# Side-chain changes in a minibinder against a UvrD-like helicase domain protein

The starting design is a 64-residue helical minibinder directed at a UvrD-like helicase C-terminal domain-containing protein from Sphingomonadales.

Target sequence: MPEHLENEGVKPVFGADLASSAELIEWLGDRICEIEDFSGQLPSIAILVNESASMAPIAAGLSERLESRNIRAVACPDGQVMGQENDVRVFEVEHIKGLEFEAVFFVDVDKLEQREPDLFDKYIYVGATRAATYLGVTCSDPTVPASLSHVQHLFGERW

Starting binder: SEEFSEEEIELLDEAAEIIEAGRKYFDGDIDEDDEEIIERIFSPEALYLILLYNQFRPIYLRQR

This is the structural model for those sequences.
């Protein structure tokens, strides 16, 4: 039997004004550490990017940030699942397979809206439906994209 | 609360339908010319319902 209250859903979290790679990596690391602390172990985690060039810098930066916890992040180009079972995985949103992850972080969605306005809703649907427990979303700008303003009240700043 | 009102159950049922329709869309099982169902799947309302569903999924599934 599933445990009654331990499977309660978790509010999604939103990180605004993460304009630099360092700010983004620190935010992601903080949220990932919170998940490990809450769960007692690291669940499956996917980070979704909208630019292939972002994968390696994010994976390297997160691996440095999380080294003290023995957590590694790996780039998974073209949707290929790479690394060991406990690795944080970075995927291009357009190539993610139908796998579900316990935690999904969809980064820089304001840049996605600017670059692919016609596909934005489809990709947001993909990211939101892949998260079983934890959903995080980030923007480089201080404000949420207009397309997400109607759901902003559902998000918290941290879990 | 562990229990949802009748209205909350109806909203979560709608969210589950949208998630299933999206799965069929990505599987190629929905007519790409069916403009009405595609607009429903990718609408702002659908995003709201999906996020609500994800927040309460374990409790909802237990009650259904």
């Amino acid at each position: 039997m599933p445990e009654h209250l331990e499977n309660e859903g978790v509010k999604p979290v939103f990180g605004a004004d993460l304009a630099s790679s360092a700010e983004l990596i620190e935010w992601l690391g903080d949220r990932i550490c919170e998940i490990e602390d809450f769960s007692g172990q690291l669940p499956s985690i996917a980070i979704l990017v909208n630019e292939s060039a972002s994968m390696a810098p994010i994976a390297a930066g997160l691996s440095e940030r999380l080294e003290s916890r023995n957590i590694r992040a790996v780039a998974c180009p073209d949707g290929q699942v790479m690394g060991q079972e406990n690795d944080v995985r970075v995927f291009e949103v357009e190539h993610i397979k139908g796998l579900e992850f316990e935690a999904v972080f969809f980064v820089d969605v304001d840049k996605l809206e600017q670059r692919e306005p016609d596909l934005f809703d489809k990709y947001i649907y993909v990211g939101a439906t892949r998260a079983a427990t934890y959903l995080g979303v980030t923007c480089s700008d201080p404000t949420v994209p207009a397309s997400l303003s109607h759901v902003q009240h559902l998000f918290g700043e941290r879990w | 609360s562990e229990e949802f009102s009748e209205e909350e159950i109806e909203l979560l049922d709608e969210a589950a339908e949208i998630i299933e329709a999206g799965r069929k869309y990505f599987d190629g099982d929905i007519d790409e010319d069916d403009e009405e169902i595609i607009e429903r799947i990718f609408s702002p309302e659908a995003l709201y319902l999906i996020l609500l569903y994800n927040q309460f999924r374990p409790i909802y599934l237990r009650q259904r």

All structures and binding outcomes here come from computational prediction rather than measurement.

The binder's third helix supplies most of the interface. Its Leu47, Tyr48 and Leu51 cover a hydrophobic patch formed by target Ile124, Val151, Leu154 and Phe155, and its Arg57 forms a salt bridge with target Glu100. Binder Phe26 and Phe42, from the first and second helices, flank target Lys122 and Tyr125. Each candidate is compared with the parent sequence, the best binder up to that point.

## 1. Positions 2 and 34

Glutamate 2 changes to tyrosine and aspartate 34 to glutamate. Neither original loop residue holds a steady target contact. With both in place, the target is predicted to be engaged better than by the parent sequence, and the changes carry forward.

Tyr2 hydrogen-bonds to target His4 and lies against it and Leu5, while binder Glu34 stays free. The aromatic ring probably adds a foothold, though it is not tested alone.

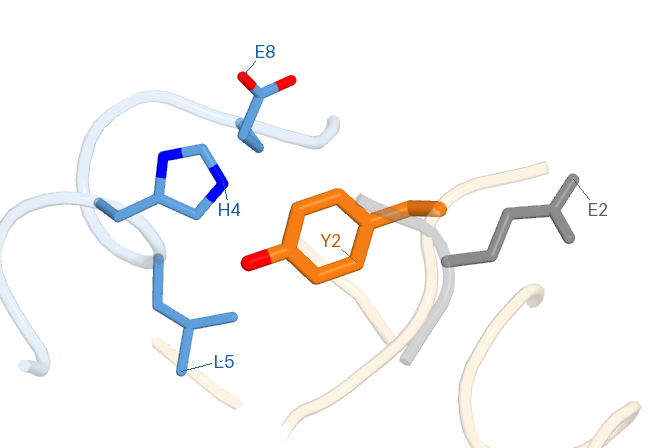
Glutamate 2 to tyrosine near target His4, Leu5 and Glu8, with the old side chain gray, the new one orange and target residues blue. In every panel, a dashed line is a polar contact in that particular model; the discussion ignores those that don't recur across predictions.

## 2. Positions 4 and 11

Phenylalanine 4, resting on target Leu5, becomes tyrosine, and leucine 11, on target Pro2, becomes valine. The predicted effect is unfavorable for binding.

No reliable pose emerges. An added hydroxyl or a shortened side chain may weaken these nonpolar contacts.

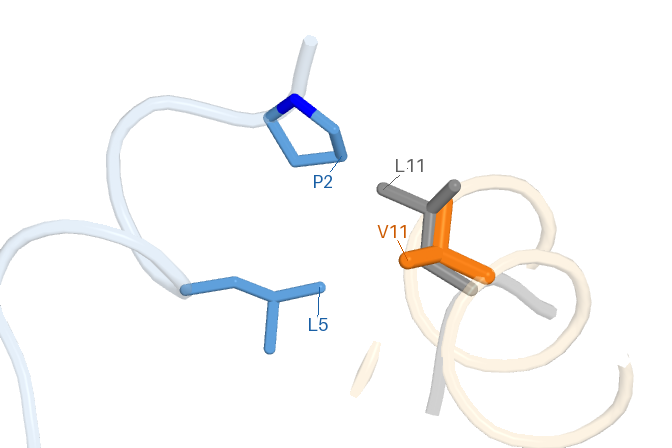
Leucine 11 to valine, with target Pro2 and Leu5.

## 3. Positions 12 and 54

Leucine 12, without a steady contact, becomes histidine. Asparagine 54, hydrogen-bonded to the backbone of target Ala128, becomes alanine. Together the changes decrease the binder's predicted affinity.

The binder cannot be placed with confidence. Alanine may leave its site underfilled, or histidine may disturb the first helix.

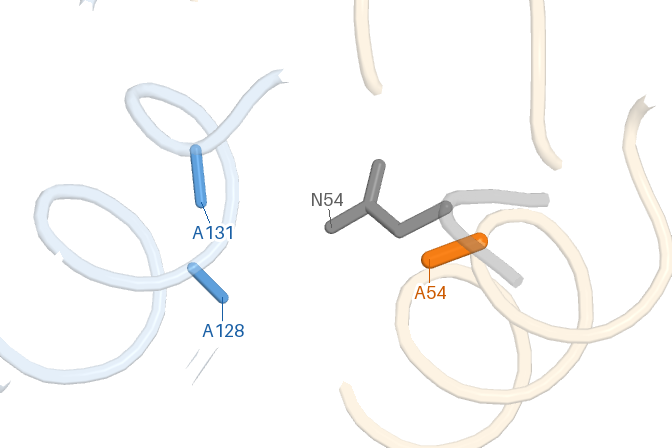
Asparagine 54 to alanine, with target Ala128 and Ala131.

## 4. Positions 54 and 55

Asparagine 54, bonded to target Ala128, becomes valine. Glutamine 55, which lies along target Val10 to Pro12 and bonds to the backbone of Glu6 and Glu8, becomes threonine. This variant is predicted to bind tighter than the parent sequence and replaces it.

Val54 meets target Leu135, and binder Thr55 keeps a backbone-to-backbone bond with target Val10. A nonpolar contact plausibly serves position 54 better than the hydrogen bond it replaces.

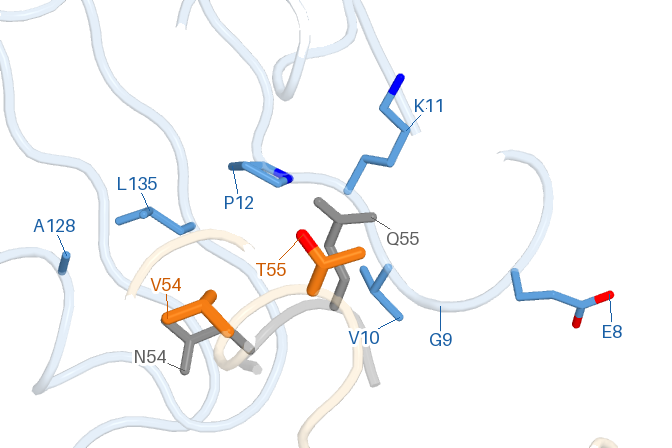
Asparagine 54 to valine and glutamine 55 to threonine, with target Val10, Lys11, Ala128 and Leu135.

## 5. Positions 57 and 59

Arginine 57, which contacts target Glu100, Ala131 and Ala132, becomes lysine. Isoleucine 59, grazing target Gly9, becomes leucine. The modelled grip stays about as it was, and the parent sequence is retained.

Lys57 gives up the alanine contacts but preserves the salt bridge, and Leu59 reaches target Glu8. Positive charge may be the main requirement at 57.

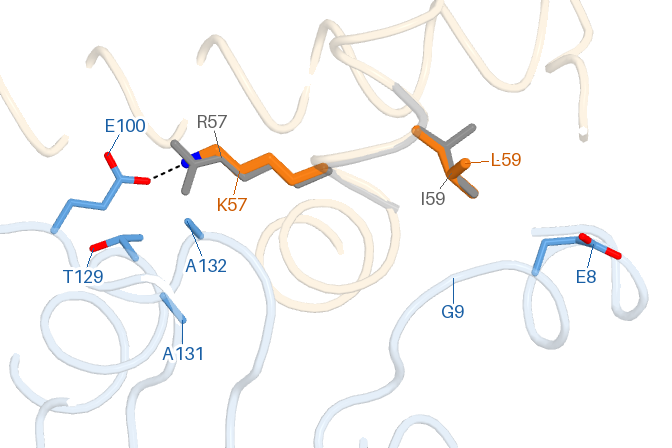
Arginine 57 to lysine and isoleucine 59 to leucine, with target Glu8, Glu100 and Ala131.

## 6. Positions 27 and 55

Aspartate 27, with no steady contact, becomes alanine, and threonine 55, beside target Gly9 to Lys11, returns to glutamine. Once these are in the sequence, affinity is expected to be essentially unchanged, and neither is kept.

Gln55 regains its bonds to the backbone of target Glu6 and Glu8. Binder Val54 and Phe56 lose target Leu135 and Met1, respectively, perhaps cancelling the gain.

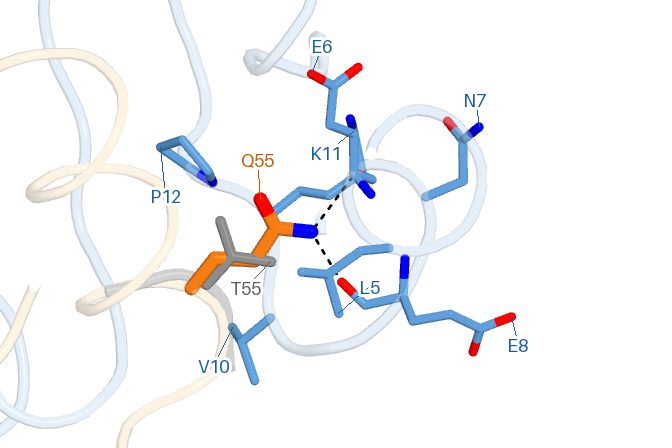
Threonine 55 to glutamine, with target Glu6, Glu8 and Val10.

## 7. Positions 48, 52 and 55

Tyrosine 48 becomes glutamine, leucine 52 serine and threonine 55 asparagine. The first two touch target Met1, the tyrosine also covers Val151 and Leu154, and the threonine adjoins Val10. The target is predicted to be engaged far worse than by the parent sequence.

No dependable pose remains. Polar replacements probably strip too much hydrophobic surface from the main binding helix.

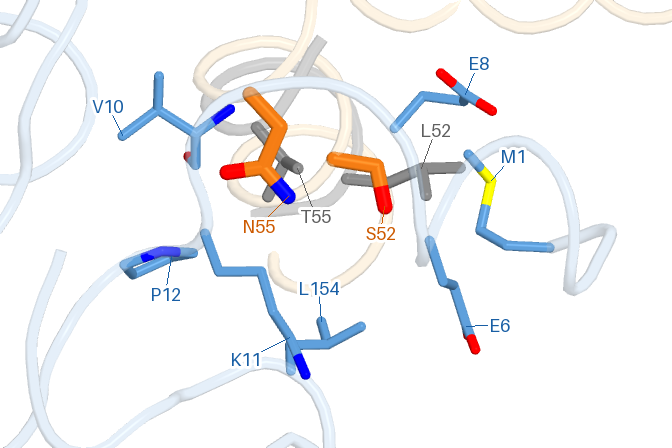
Leucine 52 to serine and threonine 55 to asparagine, with target Met1, Val10 and Leu154.

## 8. Positions 26, 42 and 55

Phenylalanine 26 becomes leucine, phenylalanine 42 tyrosine and threonine 55 arginine. Both rings contact target Lys122 and Tyr125, and the threonine borders Val10. The computed effect is strongly unfavorable for binding.

Leu26 loses target Lys122 and Val126, Tyr42 keeps its partners, and Arg55 bonds to the backbone of target Leu5, Glu6 and Leu154. Reduced coverage at 26 may outweigh those bonds, though any of the changes could be responsible.

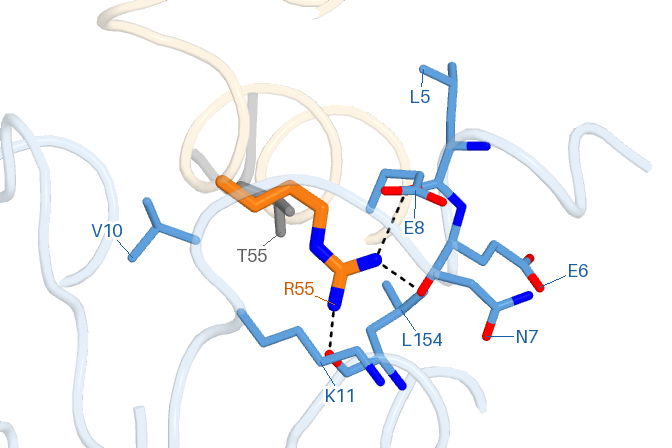
Threonine 55 to arginine, with target Leu5, Glu6 and Leu154.

## 9. Positions 26 and 48

Phenylalanine 26, against target Lys122, Tyr125 and Val126, becomes tyrosine. Tyrosine 48, hydrogen-bonded to the backbone of target Met1, becomes phenylalanine. The pair lowers predicted affinity.

Tyr26 trades target Tyr125 for Lys97. Binder Phe48 still covers target Val151 and Leu154 but loses the hydrogen bond, so either hydroxyl change could carry the cost.

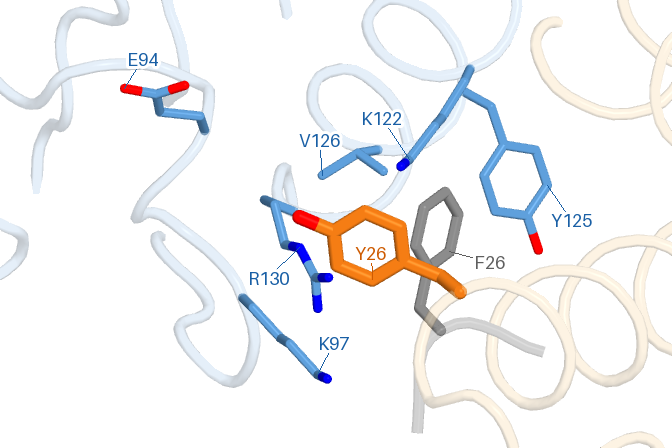
Phenylalanine 26 to tyrosine, with target Lys97, Lys122, Tyr125 and Val126.

## 10. Positions 4, 31 and 55

Phenylalanine 4, on target Leu5, becomes leucine. Aspartate 31, a loop residue without steady contacts, becomes proline, and threonine 55, beside target Val10, becomes glutamine. This variant is predicted to bind far tighter and becomes the parent sequence.

Gln55 again bonds to the backbone of target Glu6 and Glu8, and binder Tyr25 gains target Lys122. Leu4 only brushes the target and Pro31 stays clear. Since the same glutamine brings no net gain in candidate 6, contacts explain little; proline may stiffen the binder's loop.

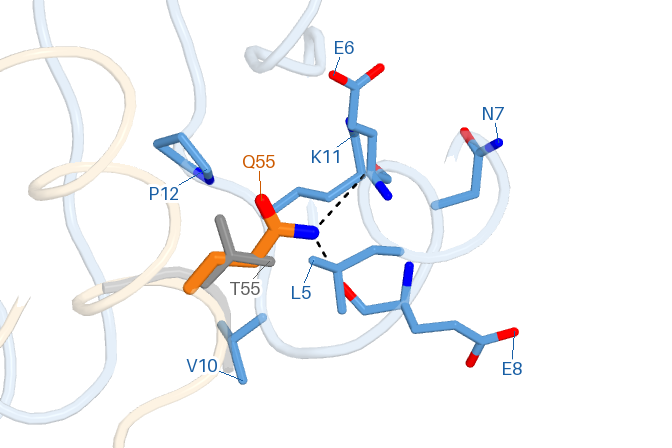
Threonine 55 to glutamine, with target Glu6, Glu8, Val10 and Pro12.

## 11. Positions 24 and 37

Lysine 24 and isoleucine 37, both lacking steady target contacts, become arginine. The modelled grip is greatly loosened.

Neither arginine engages the target, yet binder Arg23, Tyr25 and Phe42 lose contacts around target Asp121 to Tyr125. A charge replacing isoleucine may disrupt packing between the binder's helices.

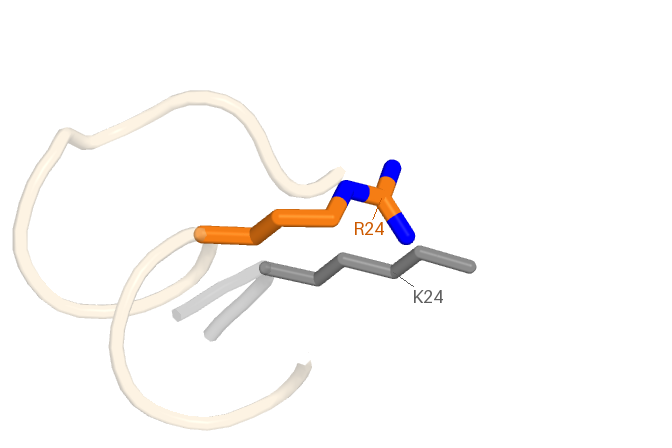
Lysine 24 to arginine, with no target residue close enough to draw.

## 12. Positions 9 and 10

Isoleucine 9 becomes leucine and glutamate 10 alanine; neither has a steady target partner. Affinity is expected to be about unchanged, so the parent sequence stands.

Both replacements suit a helix and stay off the interface, which probably explains the tolerance.

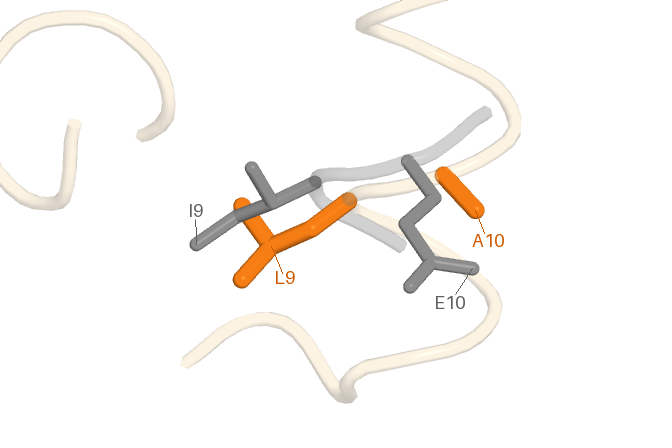
Isoleucine 9 to leucine and glutamate 10 to alanine, with no target residue nearby.

## 13. Positions 10 and 29

Glutamate 10 becomes alanine and aspartate 29 glutamate, again at positions without steady contacts. The target is predicted to be engaged worse than by the parent sequence.

Binder Tyr48 loses target Met1, but the new residues make no contacts that explain this. Alanine 10 is tolerated in candidate 12, which tentatively implicates the loop change at 29.

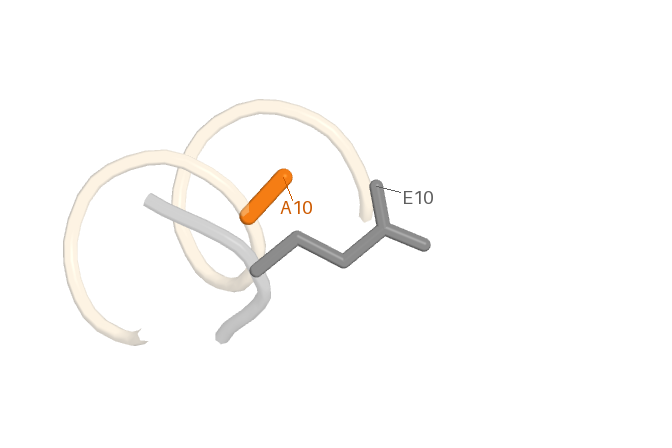
Glutamate 10 to alanine, with no target residue in range.

## 14. Positions 26 and 52

Phenylalanine 26, touching target Lys97, Lys122, Tyr125 and Val126, becomes tyrosine. Leucine 52, against target Glu6, becomes alanine. The predicted effect on binding is unfavorable.

Tyr26 bonds to the backbone of target Lys122 but loses Lys97, and Ala52 hardly reaches the target. Lost packing at either site may outweigh the added bond.

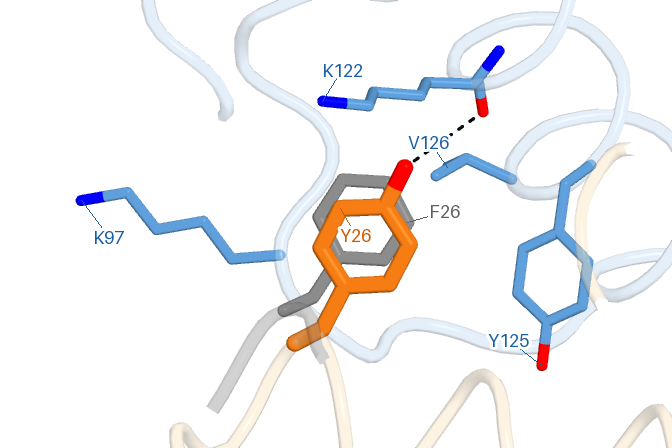
Phenylalanine 26 to tyrosine, beside target Lys97, Lys122, Tyr125 and Val126.

## 15. Positions 2 and 59

Tyrosine 2, hydrogen-bonded to target His4, becomes phenylalanine, and isoleucine 59, skimming target Gly9, becomes proline. These changes sharply decrease predicted affinity.

The pose becomes uncertain. Phenylalanine lacks the bonding hydroxyl, and proline probably distorts the third helix.

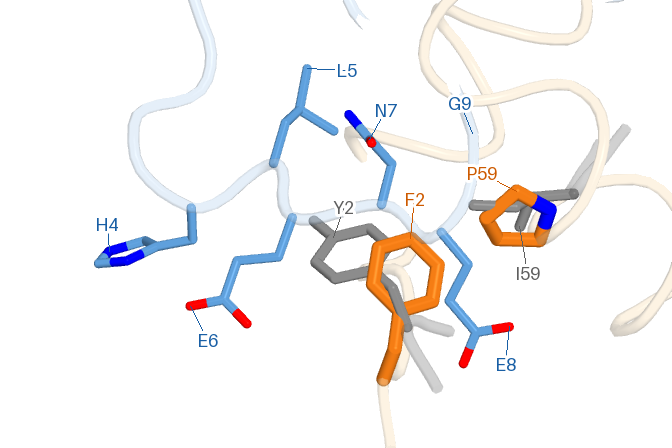
Tyrosine 2 to phenylalanine and isoleucine 59 to proline, with target His4 and Gly9.

## 16. Positions 54 and 56

Valine 54, on target Leu135, becomes phenylalanine. Phenylalanine 56, across target Leu5, Glu8 and Gly9, becomes tyrosine. This variant is predicted to bind far more weakly than the parent sequence.

The binder shifts, with Phe54 spreading onto target Ala131 to Thr133 and Tyr56 only grazing target Gly9. The bulkier residue at 54 may lever the helix out of position.

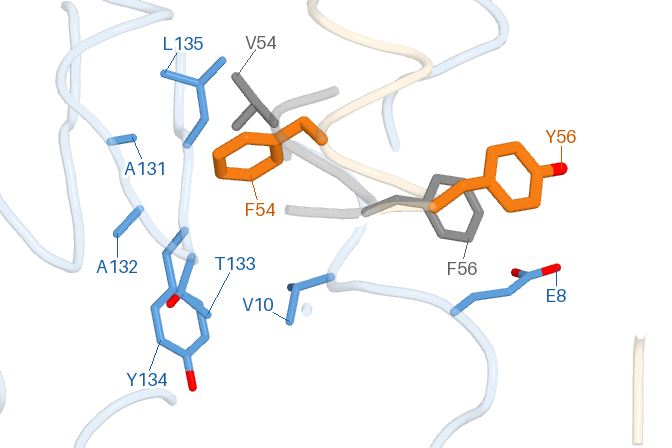
Valine 54 to phenylalanine and phenylalanine 56 to tyrosine, with target Glu8, Ala131 and Leu135.

## 17. Positions 8, 19 and 56

Glutamate 8 becomes arginine, isoleucine 19 leucine and phenylalanine 56 isoleucine. The glutamate bonds to target His4, the isoleucine touches target Tyr125 and Thr129, and the ring covers target Leu5. The computed grip is loosened severely.

No convincing pose results. Charge reversal and loss of the ring may both undermine the hold on the target's N-terminal helix.

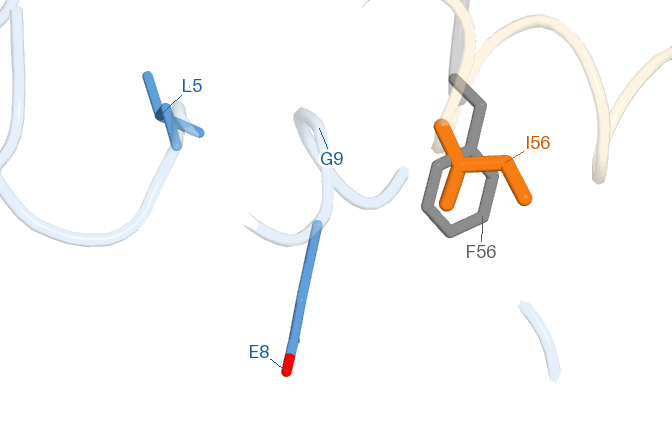
Phenylalanine 56 to isoleucine, with target Leu5, Glu8 and Gly9.

## 18. Positions 19, 54 and 56

Isoleucine 19, beside target Tyr125 and Thr129, becomes leucine. Valine 54, on target Leu135, becomes leucine, and phenylalanine 56, over target Leu5, Glu8 and Gly9, becomes alanine. Affinity is expected to be much lower.

Leu19 loses its backbone bond to target Tyr125, Leu54 extends to target Ala131 and Ala132, and Ala56 retains only target Leu5. Crowding at 54 and lost coverage at 56 are both plausible causes.

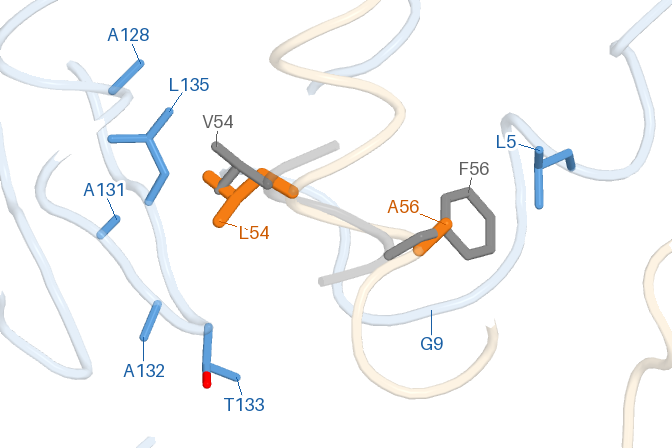
Valine 54 to leucine and phenylalanine 56 to alanine, with target Leu5, Gly9, Ala131 and Leu135.

## The final design

Candidate 10 is the best overall, with a confidently modelled interface and far better predicted binding than the start. It carries Tyr2, Leu4, Pro31, Glu34 and Val54, with the original Gln55 restored.

Final binder: SYELSEEEIELLDEAAEIIEAGRKYFDGDIPEDEEEIIERIFSPEALYLILLYVQFRPIYLRQR

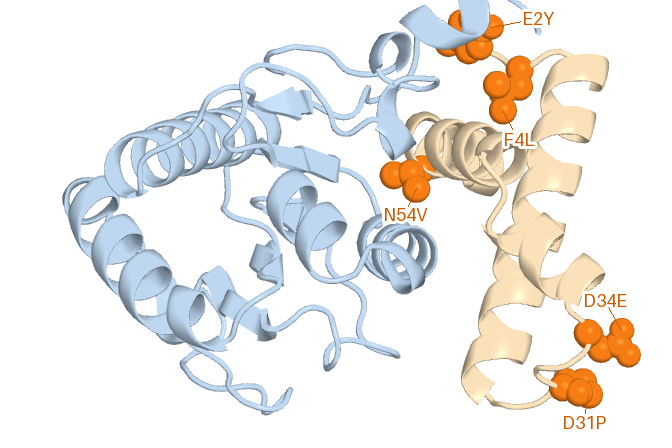
The final complex, with the target pale blue, the binder pale orange and side chains that differ from the start as orange spheres.

## What this target wants from a binder

The predictions favor a hydrophobic third helix, with binder Leu47, Tyr48 and Leu51 over the patch around target Val151, and Leu52 alongside. They favor compact valine at 54 against target Leu135, glutamine or threonine at 55 along the loop containing target Val10, and a positive charge at 57 facing target Glu100. Binder Phe26 and Phe42 cover target Lys122 and Tyr125, while binder Tyr2, Glu8 and Phe56 hold the target's N-terminal helix.

The predictions disfavor replacing binder Phe26 or Phe56, enlarging Val54, making the hydrophobic face polar, placing proline late in the third helix and putting charge at 37. Every candidate combines changes, so these preferences remain inferences, and positions away from the interface can matter too.